# A nanobody against a DUF370 domain, edit by edit

The surface covered by this nanobody combined the hydrophobic face of a helix, neighbouring strands and a charged loop. It belonged to a DUF370 domain-containing protein from a Candidatus Fermentithermobacillaceae bacterium. Nothing was tested at the bench: all structures and effects on binding came from computation.

Target: MAPWIPLDSGHVIHEGDIVAVIDWTQGKASRANRELVSYARAHGFLIEEGNDPKSLVLTRDKVFLLRASTRSIRKKMDRT

Starting nanobody: EVQLVESGGGLVQAGGSLRLSCVASGIDVSDAFLAWYRQPPGNERDWVATILLELKLYADSVKGRFTVSRDNAKNTLYLQMNSLEPEDTATYYCWDMVNKIWGQGTLVTVSS

Modelled complex:
């Protein structure tokens, strides 16, 4: 049983490691969420999937900016 | 070397409160990326709360009951747990996301 979500980038997200799934629009992101992304980038645990991401996924040890919408990600998590 | 040491666990009745501490060394808690996890008996480790700067996130199961905070002078992360339920029974761990270090855990038992 592989409760993971494959990404277009070739990375995988283990569903059990997901902490938060947050809507992301670069111009509308809250200060706190922008600081999270800046911190993750500075410390080397940010994974960015192309340009124009639609979701921010925080896991136990990485932060992902994904092209998939939060709705799409939550749907994949429900399929366990 | 980074170390995290949890304390404050114990036996408490349902509806009670408990505050857990995670004392850090080798890092500065003021800007660390820290979290609380818990492992119920016979289960996997579950996320509880995360803190980074002013960002605080909580699992749905603990929202409104648990509060994460820190005391920079004591280099300590706290988890205030109110309105405890038997389902909160677990070993609670502090996690440092950057250094990938777990503490040794502190046991919380909530009796009905």
């Amino acid at each position: 049983m592989a409760p993971w979500i494959p990404l277009d980038s070739g990375h995988v997200i283990h569903e059990g490691d997901i902490v938060a799934v947050i809507d992301w629009t670069q111009g509308k992101a809250s200060r706190a969420n922008r600081e999270l992304v800046s911190y993750a980038r500075a410390h080397g645990f940010l994974i960015e999937e192309g340009n124009d991401p639609k979701s921010l996924v925080l896991t136990r040890d990485k932060v992902f900016l994904l092209r998939a919408s939060t709705r799409s990600i939550r749907k994949k998590m429900d399929r366990t | 070397e980074v170390q995290l040491v949890e304390s404050g666990g114990g036996l408490v009745q349902a509806g009670g409160s408990l505050r857990l501490s995670c004392v850090a060394s080798g890092i500065d808690v003021s800007d660390a990326f820290l979290a609380w996890y818990r492992q119920p008996p016979g289960n996997e480790r579950d996320w509880v709360a995360t803190i980074l700067l002013e960002l605080k996130l909580y699992a749905d199961s603990v929202k409104g009951r648990f509060t994460v905070s820190r005391d920079n002078a004591k280099n300590t992360l706290y988890l205030q747990m109110n309105s405890l339920e038997p389902e909160d029974t677990a070993t609670y761990y502090c996690w440092d996301m950057v250094n990938k270090i777990w503490g040794q855990g502190t046991l919380v038992t909530v009796s009905s």

Residues are numbered sequentially along each chain, without an antibody numbering scheme. In the starting model, the binder's CDR1 and CDR2 loops met the target's helix at Ala32, Leu36 and Tyr39. CDR3 reached from the target's Tyr39, Phe45 and Leu58 to its charged Arg60, Asp61 and Lys62, while framework residues covered target Val19 and Arg60. Each mutant was made from, and compared with, the incumbent, the best design up to that point.

## D31W+M97D

The first mutant changed the binder's Asp31 in CDR1, which had a backbone hydrogen bond with target Tyr39, and Met97 in CDR3, which lay against target Phe45, Leu58, Arg60, Asp61 and Lys62. The result was a large predicted loss, and the starting design stayed.

The mutant could not be placed reliably on the target. A short, charged aspartate probably made a poor substitute for methionine among hydrophobic neighbours, but the bulky tryptophan could also have been responsible.

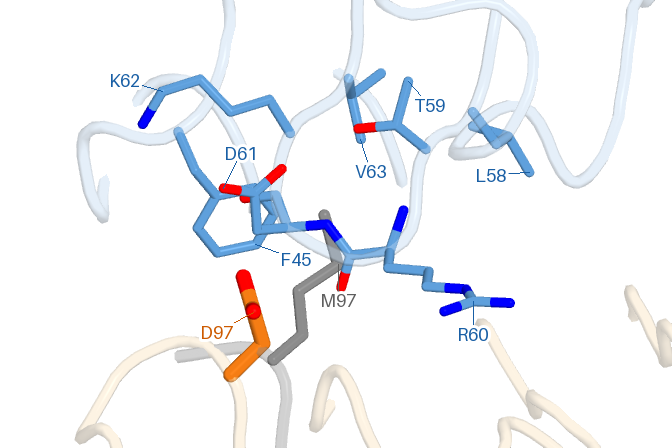
M97D beside target Phe45, Leu58 and Arg60 to Lys62, with the old side chain gray, the new one orange and target residues blue. The close-ups each come from a single predicted structure, whose polar contacts are dashed; a bond that most other predictions lack is treated as absent in the text.

## L52A

The binder's Leu52, in CDR2, rested against target Leu36 and Tyr39. Trimming it to alanine left predicted binding about the same, and the edit was not kept.

Ala52 only grazed target Leu36, but binder Leu53 now met Tyr39, perhaps compensating. Elsewhere, binder Glu54 came near the like-charged target Glu35, and binder Phe33 and Trp102 lost touch with target Leu58 and Arg60, respectively. The leucine at 52 seemed dispensable.

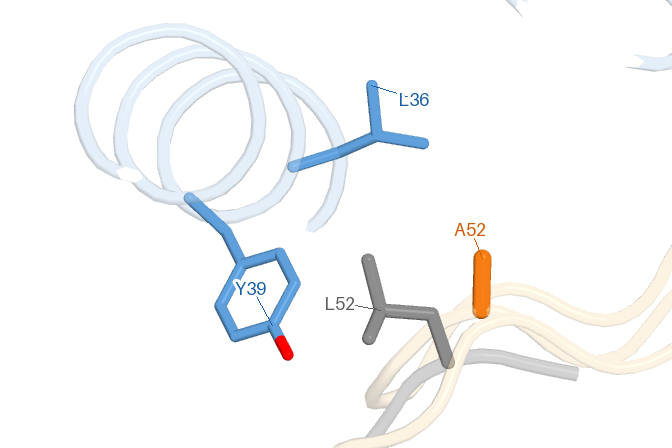
L52A with target Leu36 and Tyr39.

## L52R

The same binder leucine, next to target Leu36 and Tyr39, was changed to arginine. This mutant was predicted to bind worse and was dropped.

No dependable model of the complex emerged. Since alanine had been tolerated, the likelier problem was what arginine added: a long, charged side chain that would be costly to bury against a hydrophobic surface.

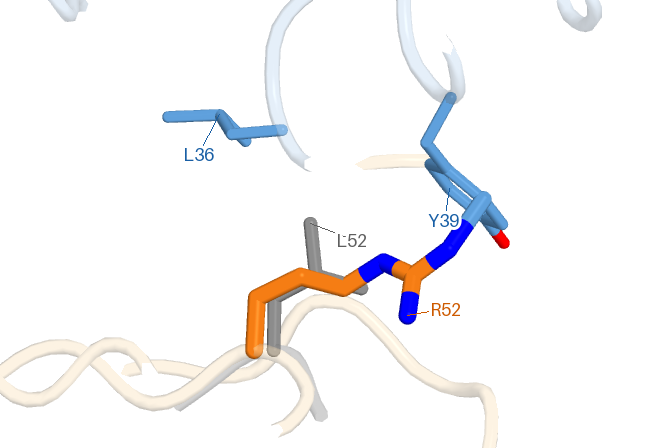
L52R with target Leu36 and Tyr39.

## F33L

In CDR1, the binder's Phe33 touched target Leu36, Tyr39, Phe45 and Leu58. With leucine in its place the modelled interface improved, and this mutant became the incumbent.

Leu33 kept Tyr39 and Phe45, gave up Leu36 and Leu58, and made a backbone hydrogen bond with Tyr39. Binder Val98 also reached target His43. The smaller side chain may have let the loops settle more comfortably against the helix.

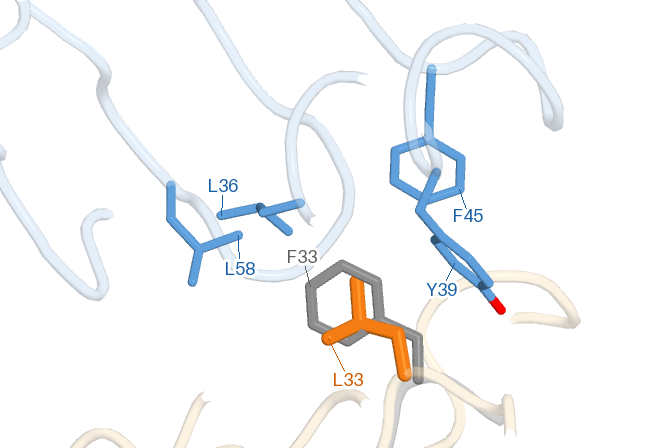
F33L among target Leu36, Tyr39, Phe45 and Leu58.

## V98A

The binder's Val98, in CDR3, now sat against target Tyr39, His43 and Phe45. Shortening it to alanine brought a predicted gain, and the edit joined F33L in the incumbent.

Ala98 still met Tyr39 and His43 but no longer reached Phe45. Valine branches right beside the backbone and may have crowded these rings, whereas a methyl group could sit close to them with little strain.

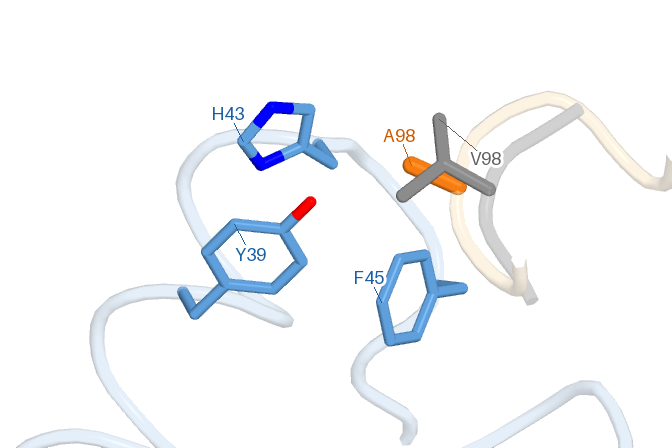
V98A near target Tyr39, His43 and Phe45.

## L55F

Binder Leu55, a CDR2 residue in contact with target Ala32 and Leu36, was enlarged to phenylalanine. The modelled interface deteriorated sharply, so leucine stayed.

Phe55 held on to Ala32 but lost Leu36. Both side chains are hydrophobic, which suggests a problem of shape: the flat, rigid ring may not have followed the helix surface as leucine did.

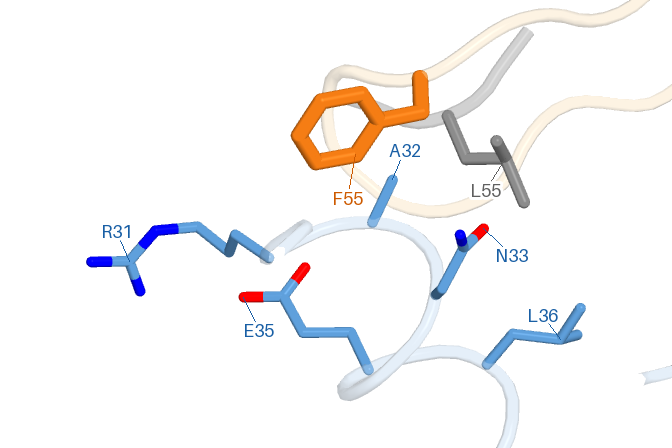
L55F beside target Ala32, Leu36 and nearby residues.

## L52Y+L57N

These edits both fell in the binder's CDR2, where Leu52 contacted target Leu36 and Tyr39, and Leu57 just brushed target Ala20 and Leu58. The pair was predicted to bind far worse and was discarded.

The mutant's position on the target was uncertain, leaving no contacts to interpret. Either the tyrosine hydroxyl or the asparagine amide could have been unwelcome in nonpolar surroundings, and their effects could not be separated.

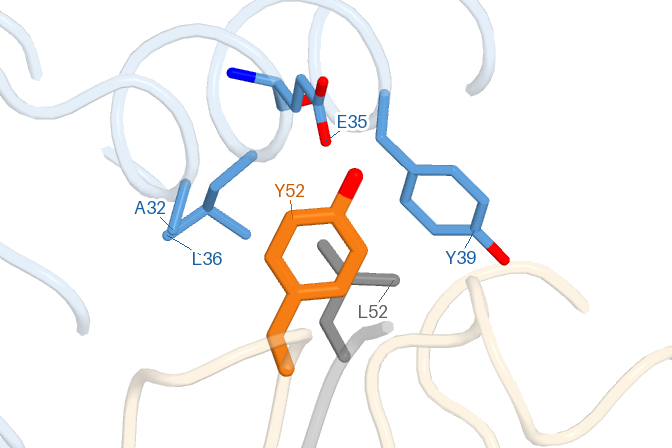
L52Y with target Ala32, Glu35, Leu36 and Tyr39.

## L33I

In the incumbent, binder Leu33 leaned on target Tyr39 and shared a backbone hydrogen bond with it. Exchanging it for its isomer, isoleucine, caused a large predicted loss, and leucine was retained.

Ile33 touched target Leu36, Tyr39 and Phe45, but the hydrogen bond was gone. With size unchanged, the likely cause was isoleucine's earlier branch point, which can restrict the backbone and alter how a loop sits.

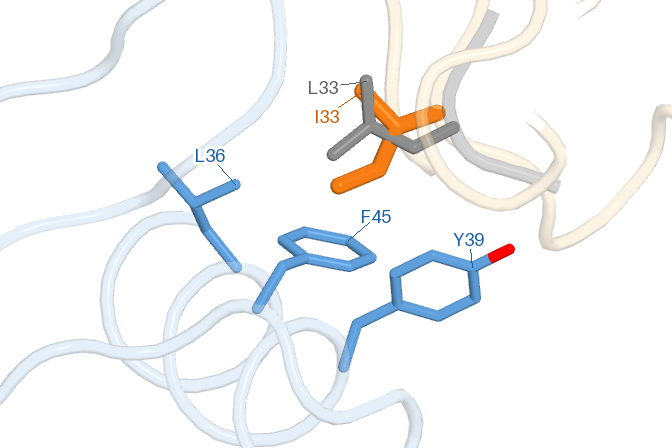
L33I among target Leu36, Tyr39 and Phe45.

## L33F

Here binder Leu33, with its side-chain contact and backbone hydrogen bond to target Tyr39, reverted to phenylalanine, this time with Ala98 present. Predicted binding fell steeply, and the incumbent stood.

Phe33 regained its original neighbours, target Leu36, Tyr39, Phe45 and Leu58, without the hydrogen bond. Leucine had now been favored with either valine or alanine at binder position 98, although the ring touched more of the target.

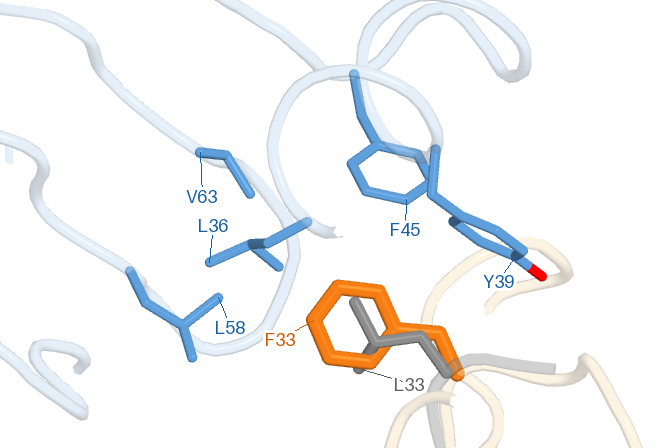
L33F among target Leu36, Tyr39, Phe45, Leu58 and Val63.

## L33Y

Tyrosine was next to replace binder Leu33 at its contact with target Tyr39. This mutant was predicted to bind much worse and was set aside.

Tyr33 met target Leu36, Tyr39 and Phe45 without the backbone hydrogen bond, and binder Met97 lost its contact with target Leu58. An aromatic ring here may have taken up space that the neighbouring CDR3 needed.

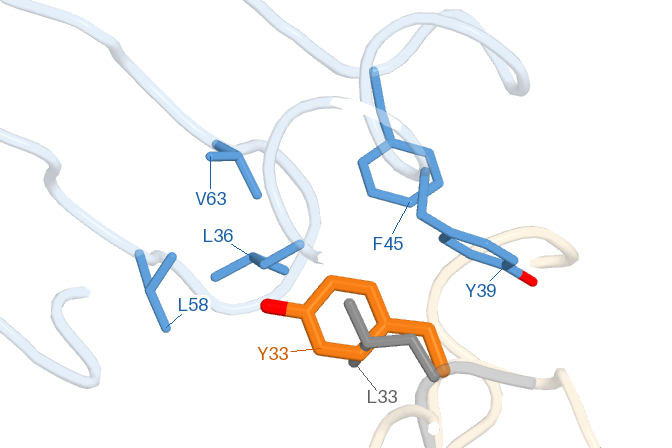
L33Y among target Leu36, Tyr39, Phe45, Leu58 and Val63.

## L57V

Binder Leu57, in light contact with target Ala20 and Leu58, was shortened to valine. A large predicted loss followed, and the edit was rejected.

Val57 only skimmed Ala20, and binder Trp102 came away from target Arg60. Such modest changes did not fully explain the outcome, though the leucine may have helped to shape CDR2. The result also made L57N a plausible contributor to the loss with L52Y+L57N.

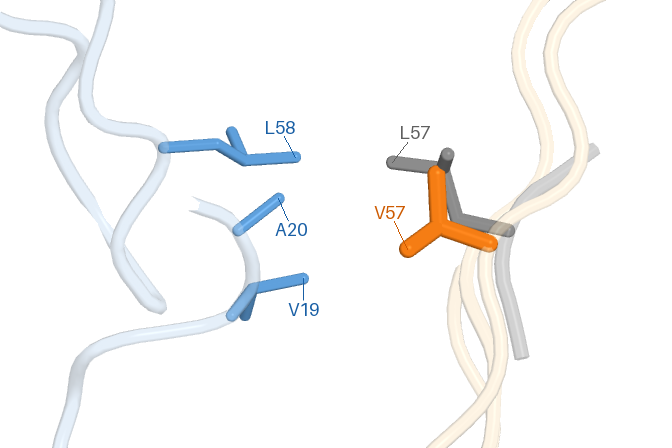
L57V near target Val19, Ala20 and Leu58.

## L52F+L53K

This mutant changed adjacent CDR2 residues of the binder: Leu52, against target Leu36 and Tyr39, and Leu53, against target Glu35. It was predicted to bind better and became the incumbent, carrying F33L and V98A with it.

Phe52 spanned target Glu35, Leu36 and Tyr39, while Lys53 made only glancing contact with Glu35. The ring may have covered the helix more fully, and lysine may have suited the acidic neighbourhood, but neither edit was tried alone. Binder Leu55 lost target Leu36, and binder Leu33 lost its backbone hydrogen bond with target Tyr39, so that bond was apparently not essential.

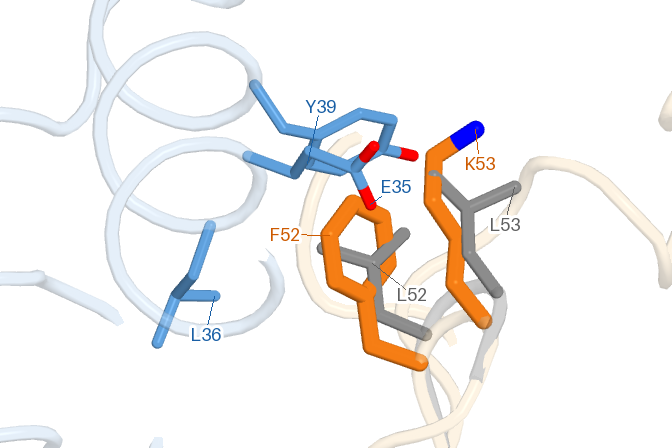
L52F+L53K beside target Glu35, Leu36 and Tyr39.

## D28S

The binder's Asp28, in CDR1, had no lasting contact with the target. Changing it to serine made no appreciable predicted difference, and aspartate remained.

Ser28 also stayed clear of the target, so the lost charge probably lay too far from the interface to matter.

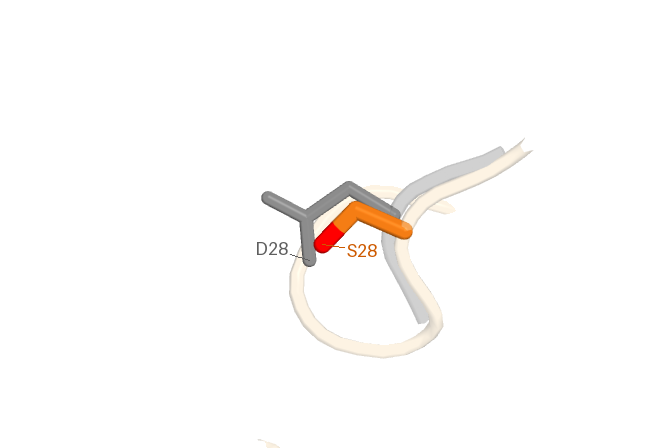
D28S, with no target residue near enough to be drawn.

## L33S

By now binder Leu33 lay against both Leu36 and Tyr39 of the target. When it was replaced by serine, the modelled interface deteriorated badly, and the incumbent was unchanged.

Ser33 kept only Tyr39. A small polar side chain probably left the hydrophobic site underfilled. Taken with the phenylalanine, tyrosine and isoleucine results, this suggested a need for leucine's particular size and shape.

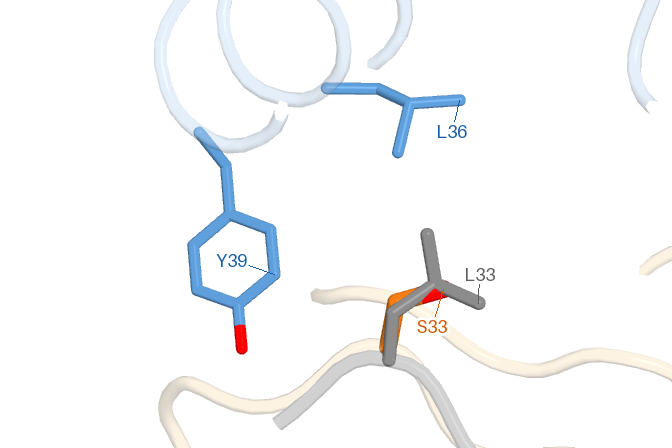
L33S with target Leu36 and Tyr39.

## F52L+L57P

Binder Phe52, which covered target Glu35, Leu36 and Tyr39, returned to leucine, while binder Leu57, at the fringe of target Val19, Ala20 and Leu58, became proline. Together they produced a large predicted loss and were not kept.

Leu52 no longer reached Glu35, and Pro57 had no consistent target contact. Binder Leu33 recovered its backbone hydrogen bond with target Tyr39 but lost target Leu36, which binder Leu55 regained. Proline may have distorted the backbone, and even valine had been costly there, but removing the ring could also have contributed.

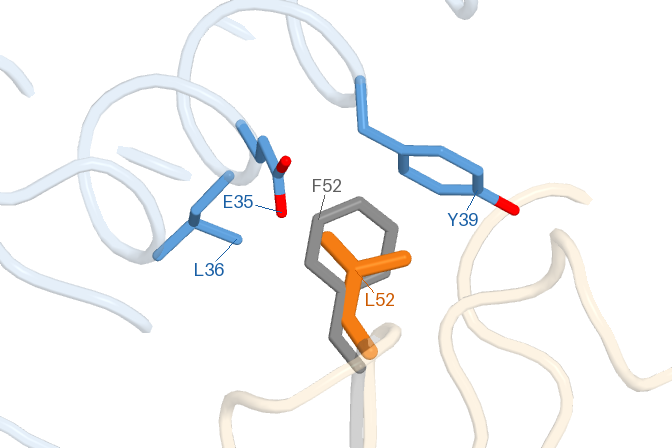
F52L beside target Glu35, Leu36 and Tyr39.

## K56I

Binder Lys56, in CDR2, did not regularly touch the target. With isoleucine there, the modelled interface was essentially unchanged, and the edit was not adopted.

Ile56 found no target partner either. Added hydrophobicity presumably had nothing to bury itself against.

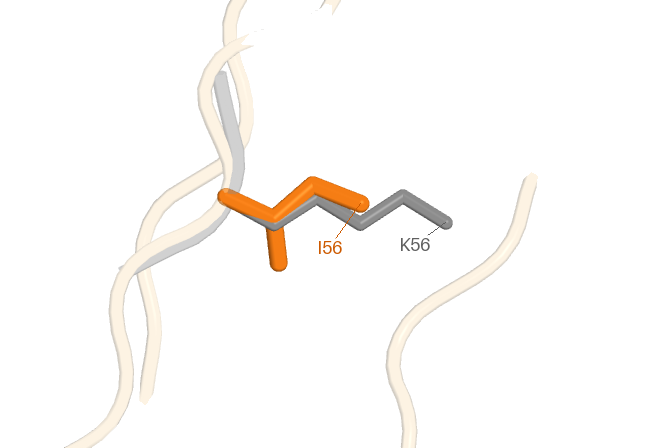
K56I, with no target residue close enough to appear.

## The final design

The best design overall carried F33L, L52F, L53K and V98A. It was predicted to bind far better than the starting nanobody, and its interface was modelled with confidence.

Final nanobody: EVQLVESGGGLVQAGGSLRLSCVASGIDVSDALLAWYRQPPGNERDWVATIFKELKLYADSVKGRFTVSRDNAKNTLYLQMNSLEPEDTATYYCWDMANKIWGQGTLVTVSS

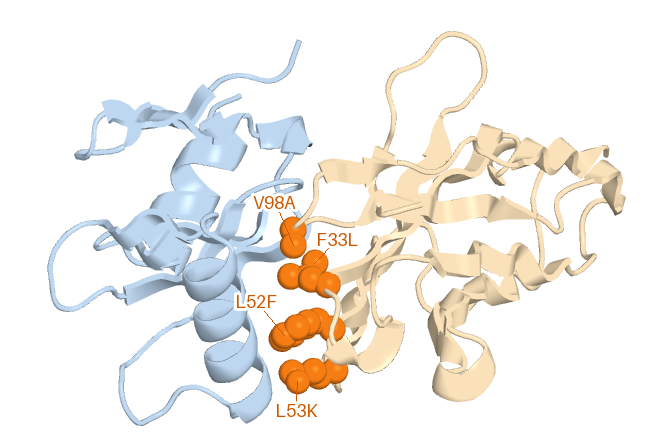
The whole final complex, with the target pale blue, the binder pale orange and the side chains that differ from the start as orange spheres.

## What this target wants from a binder

Along the target's helix, the predictions favored closely fitted nonpolar side chains. That meant leucine at binder position 33, against target Leu36 and Tyr39, and a small alanine at 98, against target Tyr39 and His43. Phenylalanine at binder position 52, across target Glu35, Leu36 and Tyr39, was favored as a pair with lysine at 53. Leucine was also preferred at binder positions 55 and 57, despite its slight contact there.

The rest of the modelled interface came from residues retained from the start, none of them varied alone. Binder Met97 bridged target Phe45, Leu58 and the charged loop. Binder Tyr37, Trp95 and Trp102 surrounded target Arg60, and binder Trp47 covered target Val19. Hydrogen bonds ran from binder Trp95 and Lys100 to the backbone of target Arg60 and Asp61, respectively.

The predictions argued against aromatic rings, isoleucine or serine at binder position 33, arginine at 52, phenylalanine at 55 and valine at 57. D31W+M97D, L52Y+L57N and F52L+L57P were disfavored as pairs, while the edits at 28 and 56 were neutral. Across the series, the models favored a side chain whose shape suited its site over one that simply touched more of the target.